# Varying a nanobody against a UPF0235 protein

The surface this nanobody covers is mostly one helix, rich in alanine and leucine, at the C-terminal end of the UPF0235 protein BHK69_03685 from Alphaproteobacteria. All structures and binding outcomes here are computed predictions, and none comes from an assay.

Target sequence: MPAWRESPDGLLLSVRLTPRGGRDGLDGVETLADGREVLKVRVRASPSDGEANAALVALLAKLLGLPRSRVTLVAGASARSKTVLLEGDSATLLARLAAFLAAG

Starting nanobody: QVQLQESGGGLVQAGGSLRLSCAASGTLYRIISMGWYRQAPGKEREFVAAIGSGGRTLYADSVKGRFTISRDNAKNTVYLQMNSLKPEDTAVYYCAVVELPRGSTPLAPYWGQGTQVTVSS

This is the structural model for those sequences.
């Protein structure tokens, strides 16, 4: 299962979030033991679920040029593995995301 | 403005190979990524592969091990070598270029017009 998938409303991301990562950013894609892919994300925010989740939403909104209301944590609020919905044109969102990951 | 010219598409039998090329021209500032996307009839455009200015590559799971992305920085050209092609690879393939923003907002990607790849069984 890829780290990003199209949906009728935009792009769904499978995310592994690392709090207290020294900086906010995208760290690439990791393939898990079961073959699923996750997008690795780090934030400076503390491990508190509320703070880390808010920082994740803010980072993705900023990087992709979306208002925060179009970035929704749809699963995994209390887990490090999370699902995020990005509302918008999925091709544009994917191209921007891929560009940030490839530019590394 | 940036103009993208794709080439290399066509009809090929399953198991065959094609090599796509995309040359970027025009007023280029700083390209940070070039990539390939595809769209089959009735489906949304999906990611295939991308390569950054430093040479880092990224692939969709469905093409890993079969497709290789590369670039020639002197020519601002990106290539996609497609091997072991399958009927499900049939789609219009689009080149995309992302530049470093010159201001506070991310730039929209530049897209090519697409090149058809048809894989027959």
């Amino acid at each position: 299962m890829p780290a990003w998938r199209e949906s009728p409303d935009g792009l769904l991301l499978s995310v592994r979030l690392t709090p207290r990562g020294g900086r906010d950013g995208l760290d690439g894609v990791e393939t898990l033991a079961d073959g699923r892919e996750v997008l690795k994300v780090r934030v400076r925010a503390s491990p508190s679920d509320g703070e880390a989740n808010a920082a994740l939403v803010a980072l993705l909104a900023k990087l992709l040029g979306l208002p925060r209301s179009r970035v929704t944590l749809v699963a995994g609020a209390s887990a490090r593995s999370k699902t995020v919905l990005l509302e918008g044109d999925s091709a544009t969102l994917l191209a921007r995301l891929a560009a940030f990951l490839a530019a590394g | 403005q940036v103009q993208l010219q794709e080439s290399g598409g066509g009809l090929v039998q399953a198991g065959g190979s094609l090599r796509l090329s995309c040359a970027a021209s025009g007023t280029l500032y700083r390209i940070i990524s070039m990539g390939w996307y595809r769209q089959a009839p009735g489906k949304e455009r999906e990611f295939v592969a991308a390569i950054g200015s430093g040479g880092r590559t990224l692939y969709a799971d469905s093409v890993k091990g079969r497709f290789t992305i590369s670039r020639d920085n002197a020519k601002n050209t990106v290539y996609l070598q497609m091997n072991s092609l399958k009927p499900e690879d049939t789609a219009v393939y689009y080149c995309a270029v992302v530049e470093l923003p010159r201001g506070s907002t991310p730039l929209a990607p530049y897209w090519g017009q697409g090149t058809q790849v048809t894989v027959s069984s």

Numbering runs sequentially along each chain and follows no antibody scheme. The nanobody's framework residues Tyr37, Phe47 and Trp111 lie against the target helix between Ala91 and Ala98, with Phe47 also reaching the target's Trp4. The binding loops CDR1 and CDR2 cover the helix's far end, while CDR3 runs alongside it.

Each variant carries two mutations in the nanobody and is compared with the template, the best design up to that point. The starting nanobody is the first template.

## CDR1 and CDR2 at the tip of the helix

Changing arginine 56 to phenylalanine and leucine 107 to isoleucine probably impairs binding severely, the prediction suggests. In the template, CDR2's Arg56 hydrogen-bonds to the backbone of the target's Leu101 and rests against Ala102 and Gly104, while CDR3's Leu107 only grazes the target's Arg96. The variant has no reliable pose. Helix ends expose backbone carbonyls, and a phenyl ring cannot donate a hydrogen bond to them, which may contribute.

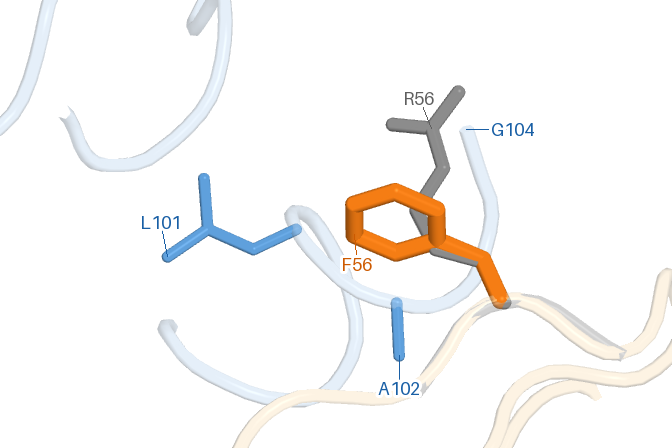
Arginine 56 to phenylalanine, overlaid on the template's pose near the target's Leu101, Ala102 and Gly104, with the old side chain gray, the new one orange and target residues blue. Throughout, dashed lines are the polar contacts of just the one model drawn; the text counts only contacts that most of the models share.

If isoleucine 32 to valine and alanine 50 to glutamine are introduced, binding is predicted to weaken sharply. CDR1's Ile32 brushes the target's Ala99 and Ala103, and CDR2's Ala50 sits just within reach of Ala98 and Ala102. No dependable placement emerges. A long, polar glutamine may fit poorly against those alanine methyl groups.

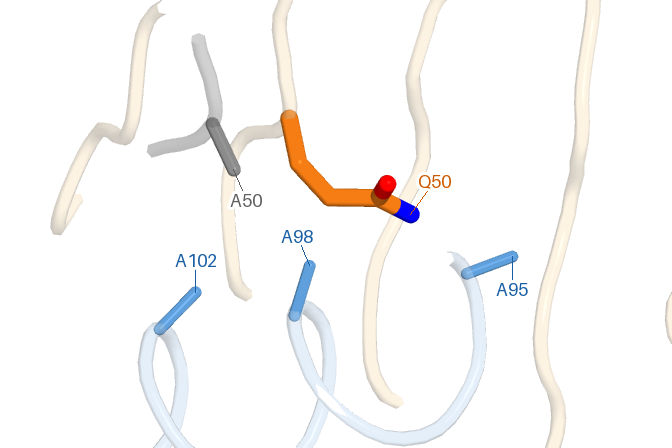
Alanine 50 to glutamine, with the target's Ala95, Ala98 and Ala102.

In the modelling, isoleucine 32 to leucine with leucine 58 to valine appears to compromise binding. Leu58 in CDR2 lies against the target's Ala98 and Leu101, and the shorter valine may fall short of them. The variant's position is uncertain, however, and the change at 32 could also matter.

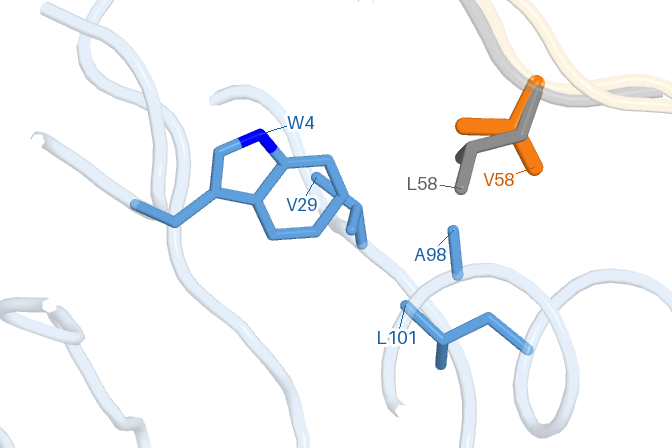
Leucine 58 to valine on the template's pose, with the target's Trp4, Val29, Ala98 and Leu101.

Isoleucine 32 to tyrosine with leucine 58 to phenylalanine probably costs much of the predicted binding. Both mutations put rigid rings where aliphatic side chains face the helix, and no convincing pose results. Crowding is a plausible cause, though size cannot be the whole story, since the variant with a smaller residue at 58 also falls behind.

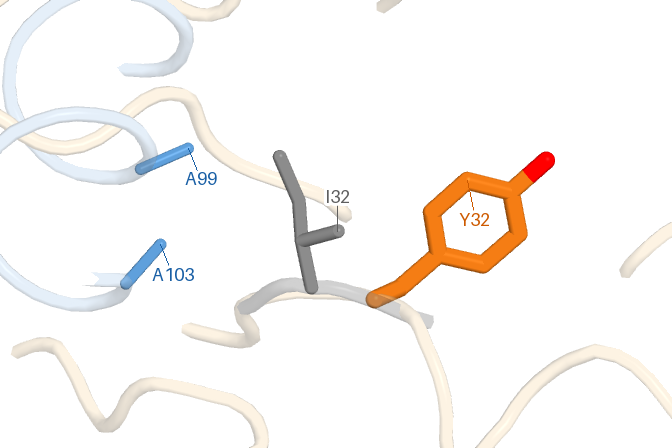
Isoleucine 32 to tyrosine on the template's pose, beside the target's Ala99 and Ala103.

## Along the length of the helix

With valine 98 to tyrosine and proline 109 to tyrosine, binding is expected to drop steeply. These CDR3 residues sit directly on the helix, Val98 on the target's Ala99 and Pro109 on Thr92 and Ala95. The variant finds no settled position. Small target side chains let the backbones approach closely, which may leave no room for tyrosines.

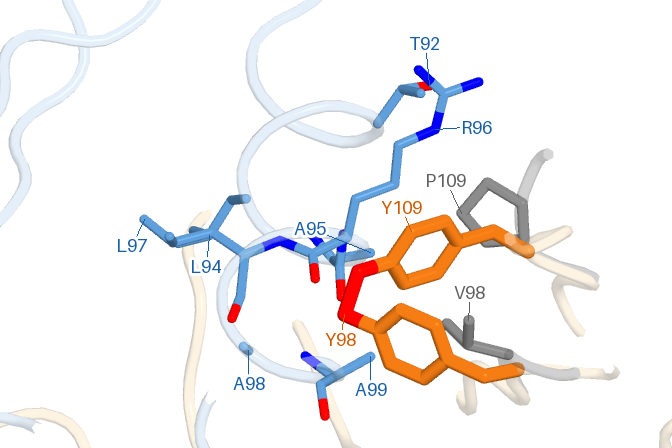
Valine 98 and proline 109, each changed to tyrosine, on the template's pose along the target's Thr92, Ala95 and Ala99.

By computation, arginine 56 to valine with proline 106 to serine appears to compromise binding badly. Valine lacks arginine's reach and its hydrogen-bond donors, while serine frees a CDR3 position that proline holds rigid against the target's Gly65. Either could explain the absence of a reliable pose.

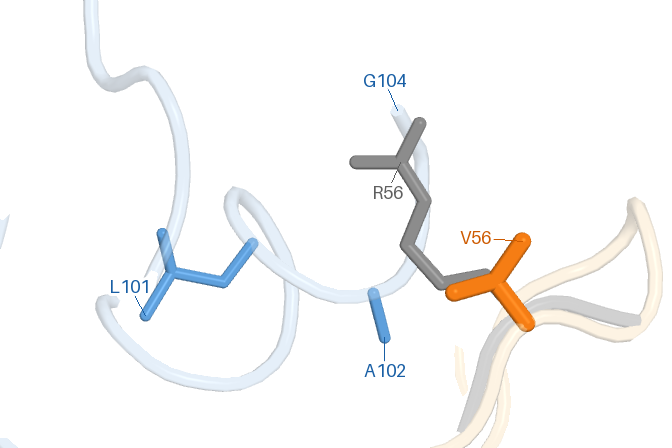
Arginine 56 to valine on the template's pose, near the target's Leu101, Ala102 and Gly104.

Leucine 107 to alanine with proline 109 to glutamine probably impairs modelled binding heavily. The first trims a side chain near the target's Arg96, and the second brings a polar amide to the contact with Thr92 and Ala95. CDR3 may lose useful nonpolar surface, but the pose is too uncertain to confirm this.

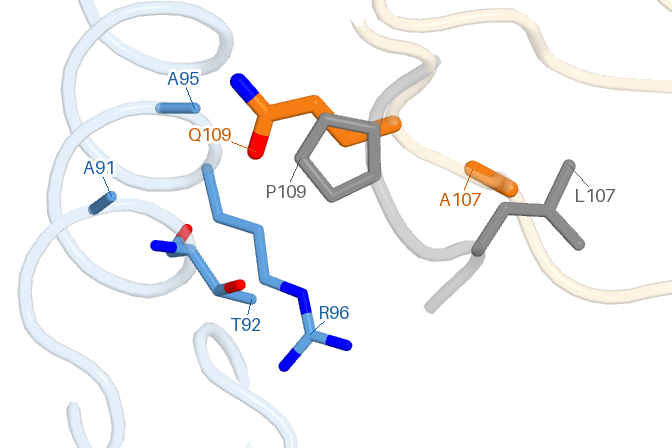
Leucine 107 to alanine and proline 109 to glutamine on the template's pose, with the target's Thr92, Ala95 and Arg96.

If arginine 56 to histidine and leucine 58 to proline enter the template, predicted binding weakens greatly. Both original residues engage the target's Leu101, and the variant cannot be placed with confidence. Histidine is shorter than arginine and mostly uncharged, and proline may distort the strand leaving CDR2.

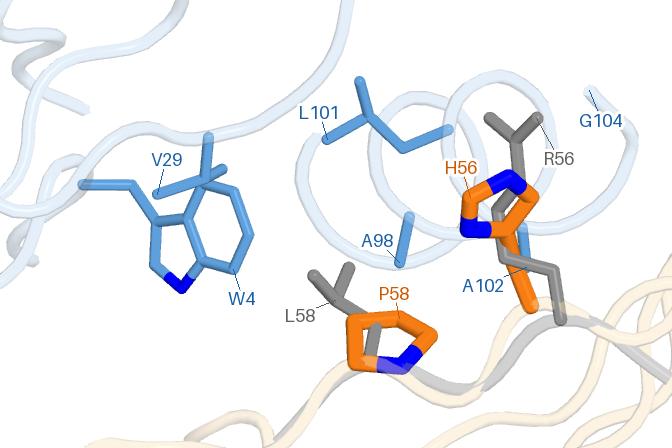
Arginine 56 to histidine and leucine 58 to proline on the template's pose, around the target's Ala98, Leu101, Ala102 and Gly104.

In the predictions, isoleucine 32 to tyrosine with arginine 56 to valine appears to do serious harm to binding. The pair adds bulk beside the target's Ala99 and removes the side chain that reaches the helix tip, and no clear pose forms. Each mutation has accompanied a loss before, but neither is tested alone.

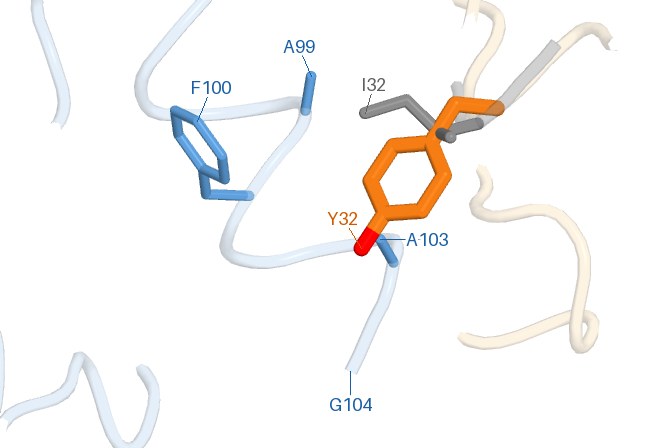
Isoleucine 32 to tyrosine on the template's pose, with the target's Ala99, Phe100, Ala103 and Gly104.

Isoleucine 51 to leucine with proline 109 to glycine probably lowers computed binding by a wide margin. CDR2's Ile51 hardly meets the target's Ala102, so its contacts explain little. Glycine leaves no side chain to cover the target's Thr92 and Ala95, and may also loosen CDR3. The pose is unresolved.

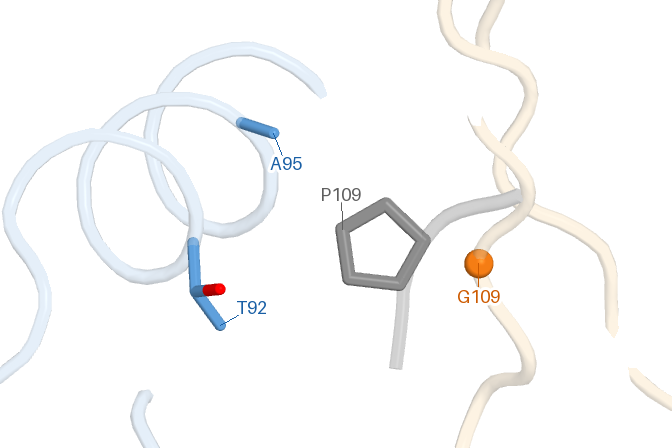
Proline 109 to glycine on the template's pose, opposite the target's Thr92 and Ala95.

Introducing glycine 52 to leucine and arginine 56 to lysine is predicted to weaken binding markedly. Gly52 in CDR2 skims the target's Ala102 and Ala103, where a leucine could hold the loop away from the helix. Lysine keeps arginine's charge and most of its length, making the leucine the likelier suspect, although there is no trustworthy pose to inspect.

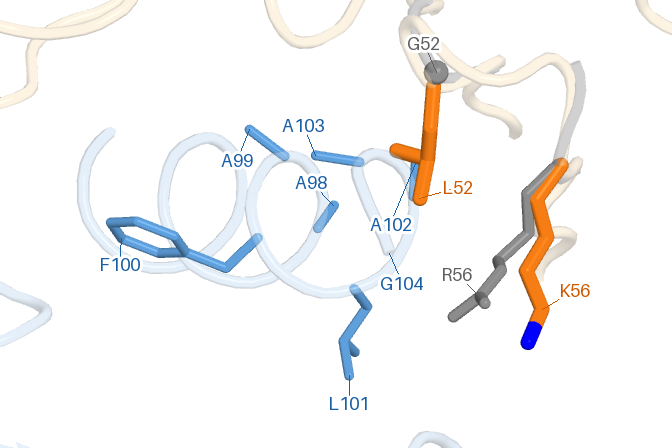
Glycine 52 to leucine and arginine 56 to lysine on the template's pose, beside the target's residues Ala98 through Gly104.

In the modelling, arginine 56 to lysine with proline 109 to valine appears to boost binding. Lys56 keeps the hydrogen bond to the target's Leu101 backbone and the contacts with Ala102 and Gly104. Val109 stays on the target's Ala95 but no longer presses on Thr92. Elsewhere, the nanobody's Ile32 settles onto Ala99 and its Val98 onto Ala95, while its Arg45 leaves Ala91.

This suggests a snugger seat on the helix, though neither mutation can take sole credit. It also shows that Lys56 can be accommodated, adding to the suspicion of Leu52. This variant becomes the template.

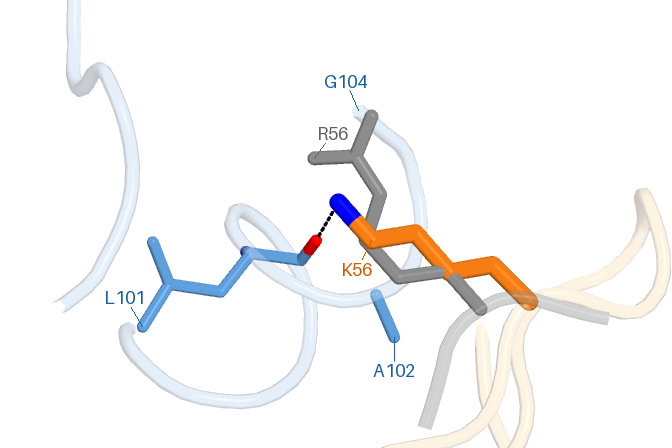
Arginine 56 to lysine, with the target's Leu101, Ala102 and Gly104.

## CDR3 and the loops beside it

Valine 98 to tryptophan with leucine 107 to alanine probably impairs predicted binding severely. In the new template, Val98 spans the target's Ala95 and Ala99, and Leu107 rests on Phe100 while making a backbone hydrogen bond to Arg96. The variant has no credible pose. Tryptophan may crowd the helix, as tyrosine may have done, and alanine offers Phe100 little to lean on.

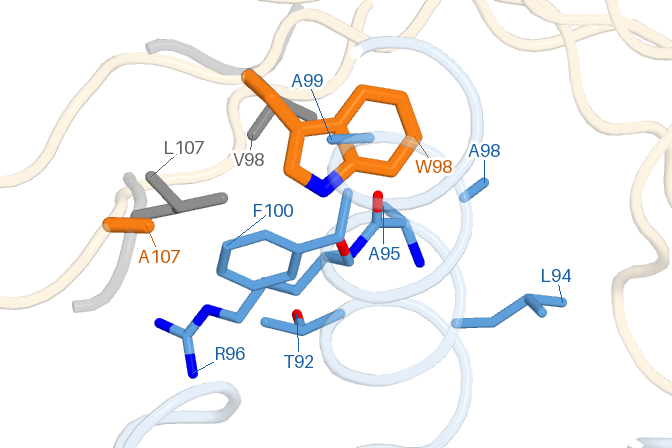
Valine 98 to tryptophan and leucine 107 to alanine on the template's pose, with the target's Ala95, Arg96, Ala99 and Phe100.

If threonine 105 to leucine and alanine 108 to asparagine are introduced, binding is predicted to improve. Neither original residue makes a lasting contact. Leu105 now reaches the target's Phe100, along with Lys62 and Leu63 on a neighbouring helix, and the nanobody's Leu107 gains packing against Arg96. Asn108 still makes no consistent contact.

Leucine suits a patch formed by an aromatic ring, another leucine and the hydrocarbon stem of a lysine. It is thus the likelier source of the gain, although Asn108 could help shape the loop. Both mutations pass into the template.

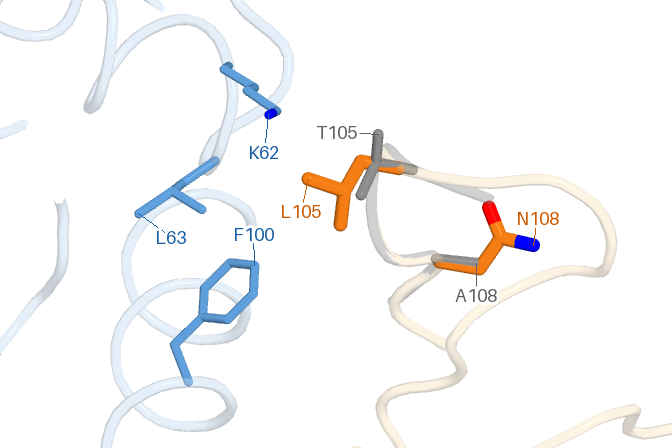
Threonine 105 to leucine and alanine 108 to asparagine, with the target's Lys62, Leu63 and Phe100.

By computation, leucine 58 to methionine with proline 106 to isoleucine appears to compromise binding strongly. Locally little changes: Met58 keeps the template's contacts with the target's Leu101 and Ala102, and Ile106 stays on Gly65. Yet the nanobody's Leu105 loses Lys62, Leu63 and Phe100. Proline's rigidity may be what aims its neighbour at that patch.

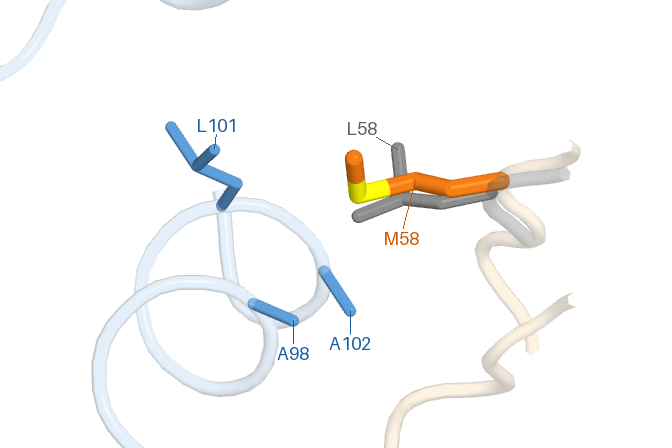
Leucine 58 to methionine, with the target's Ala98, Leu101 and Ala102.

Serine 33 to asparagine with proline 106 to isoleucine probably brings a large fall in modelled binding. CDR1's Asn33 rests on the target's Ala99 as serine does, but Ile106 only grazes Gly65 and Arg96. The nanobody's Leu105 again loses Lys62 and Leu63, and its Leu58 leaves Ala102. New backbone hydrogen bonds from its Gly54, Gly55 and Lys56 to the target's Gly104 do not compensate. Both Ile106 variants dislodge Leu105, which supports a positioning role for proline without proving it.

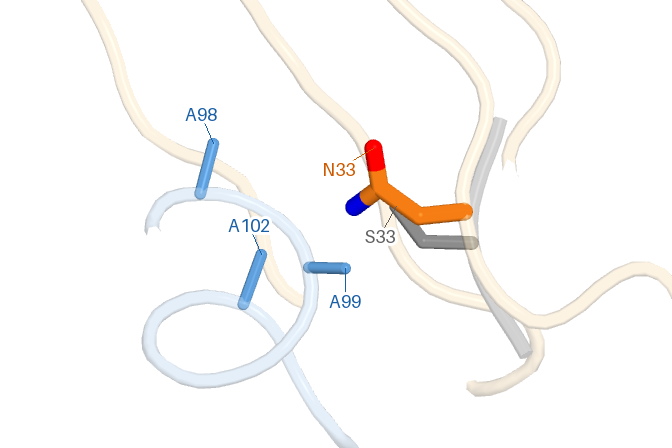
Serine 33 to asparagine, with the target's Ala98, Ala99 and Ala102.

## The whole interface

The best design carries arginine 56 to lysine, threonine 105 to leucine, alanine 108 to asparagine and proline 109 to valine. It is predicted to bind far better than the starting nanobody, with moderate confidence in the modelled interface. In this model, Lys56 also hydrogen-bonds to the target's Gly104 backbone, and Val109 touches Thr92 as well as Ala95.

Best design: QVQLQESGGGLVQAGGSLRLSCAASGTLYRIISMGWYRQAPGKEREFVAAIGSGGKTLYADSVKGRFTISRDNAKNTVYLQMNSLKPEDTAVYYCAVVELPRGSLPLNVYWGQGTQVTVSS

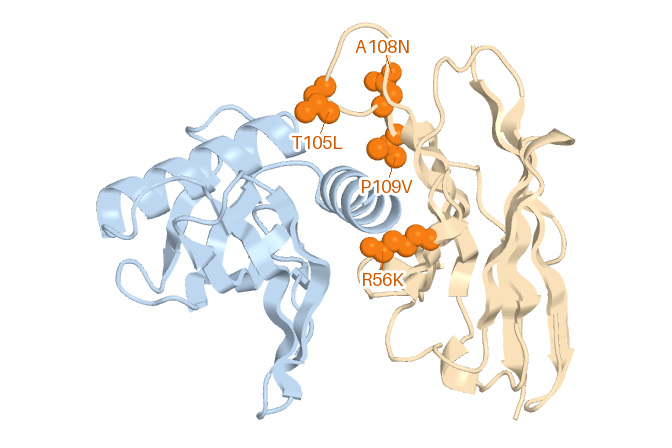
The whole final complex, with the target pale blue, the nanobody pale orange and the side chains that differ from the start as orange spheres.

## What this target wants from a binder

The predictions favor a close, largely nonpolar fit along the target's C-terminal helix. The nanobody's Tyr37, Phe47 and Trp111 supply the aromatic base and are never varied. Compact side chains at Ile32, Ser33, Val98 and Val109 cover the target's Ala95 and Ala99, while Ala50 and Gly52 appear to leave the helix room.

At the helix tip, the models favor a long, positively charged hydrogen-bond donor at nanobody position 56, with leucine at 58. On the flank, they favor leucines at 105 and 107 against the target's Phe100, with Pro106 apparently steering Leu105 toward the target's Lys62 and Leu63.

The predictions argue against aromatic rings at nanobody positions 32, 98 and 109, bulk at 50 and 52, uncharged replacements at 56, a shorter side chain at 107 and loss of Pro106. Because mutations come in pairs, each warning is an inference. Like charges also remain close, with the nanobody's Glu44 near the target's Glu6 and its Asp61 near the target's Glu37, and whether relieving them would help is untested.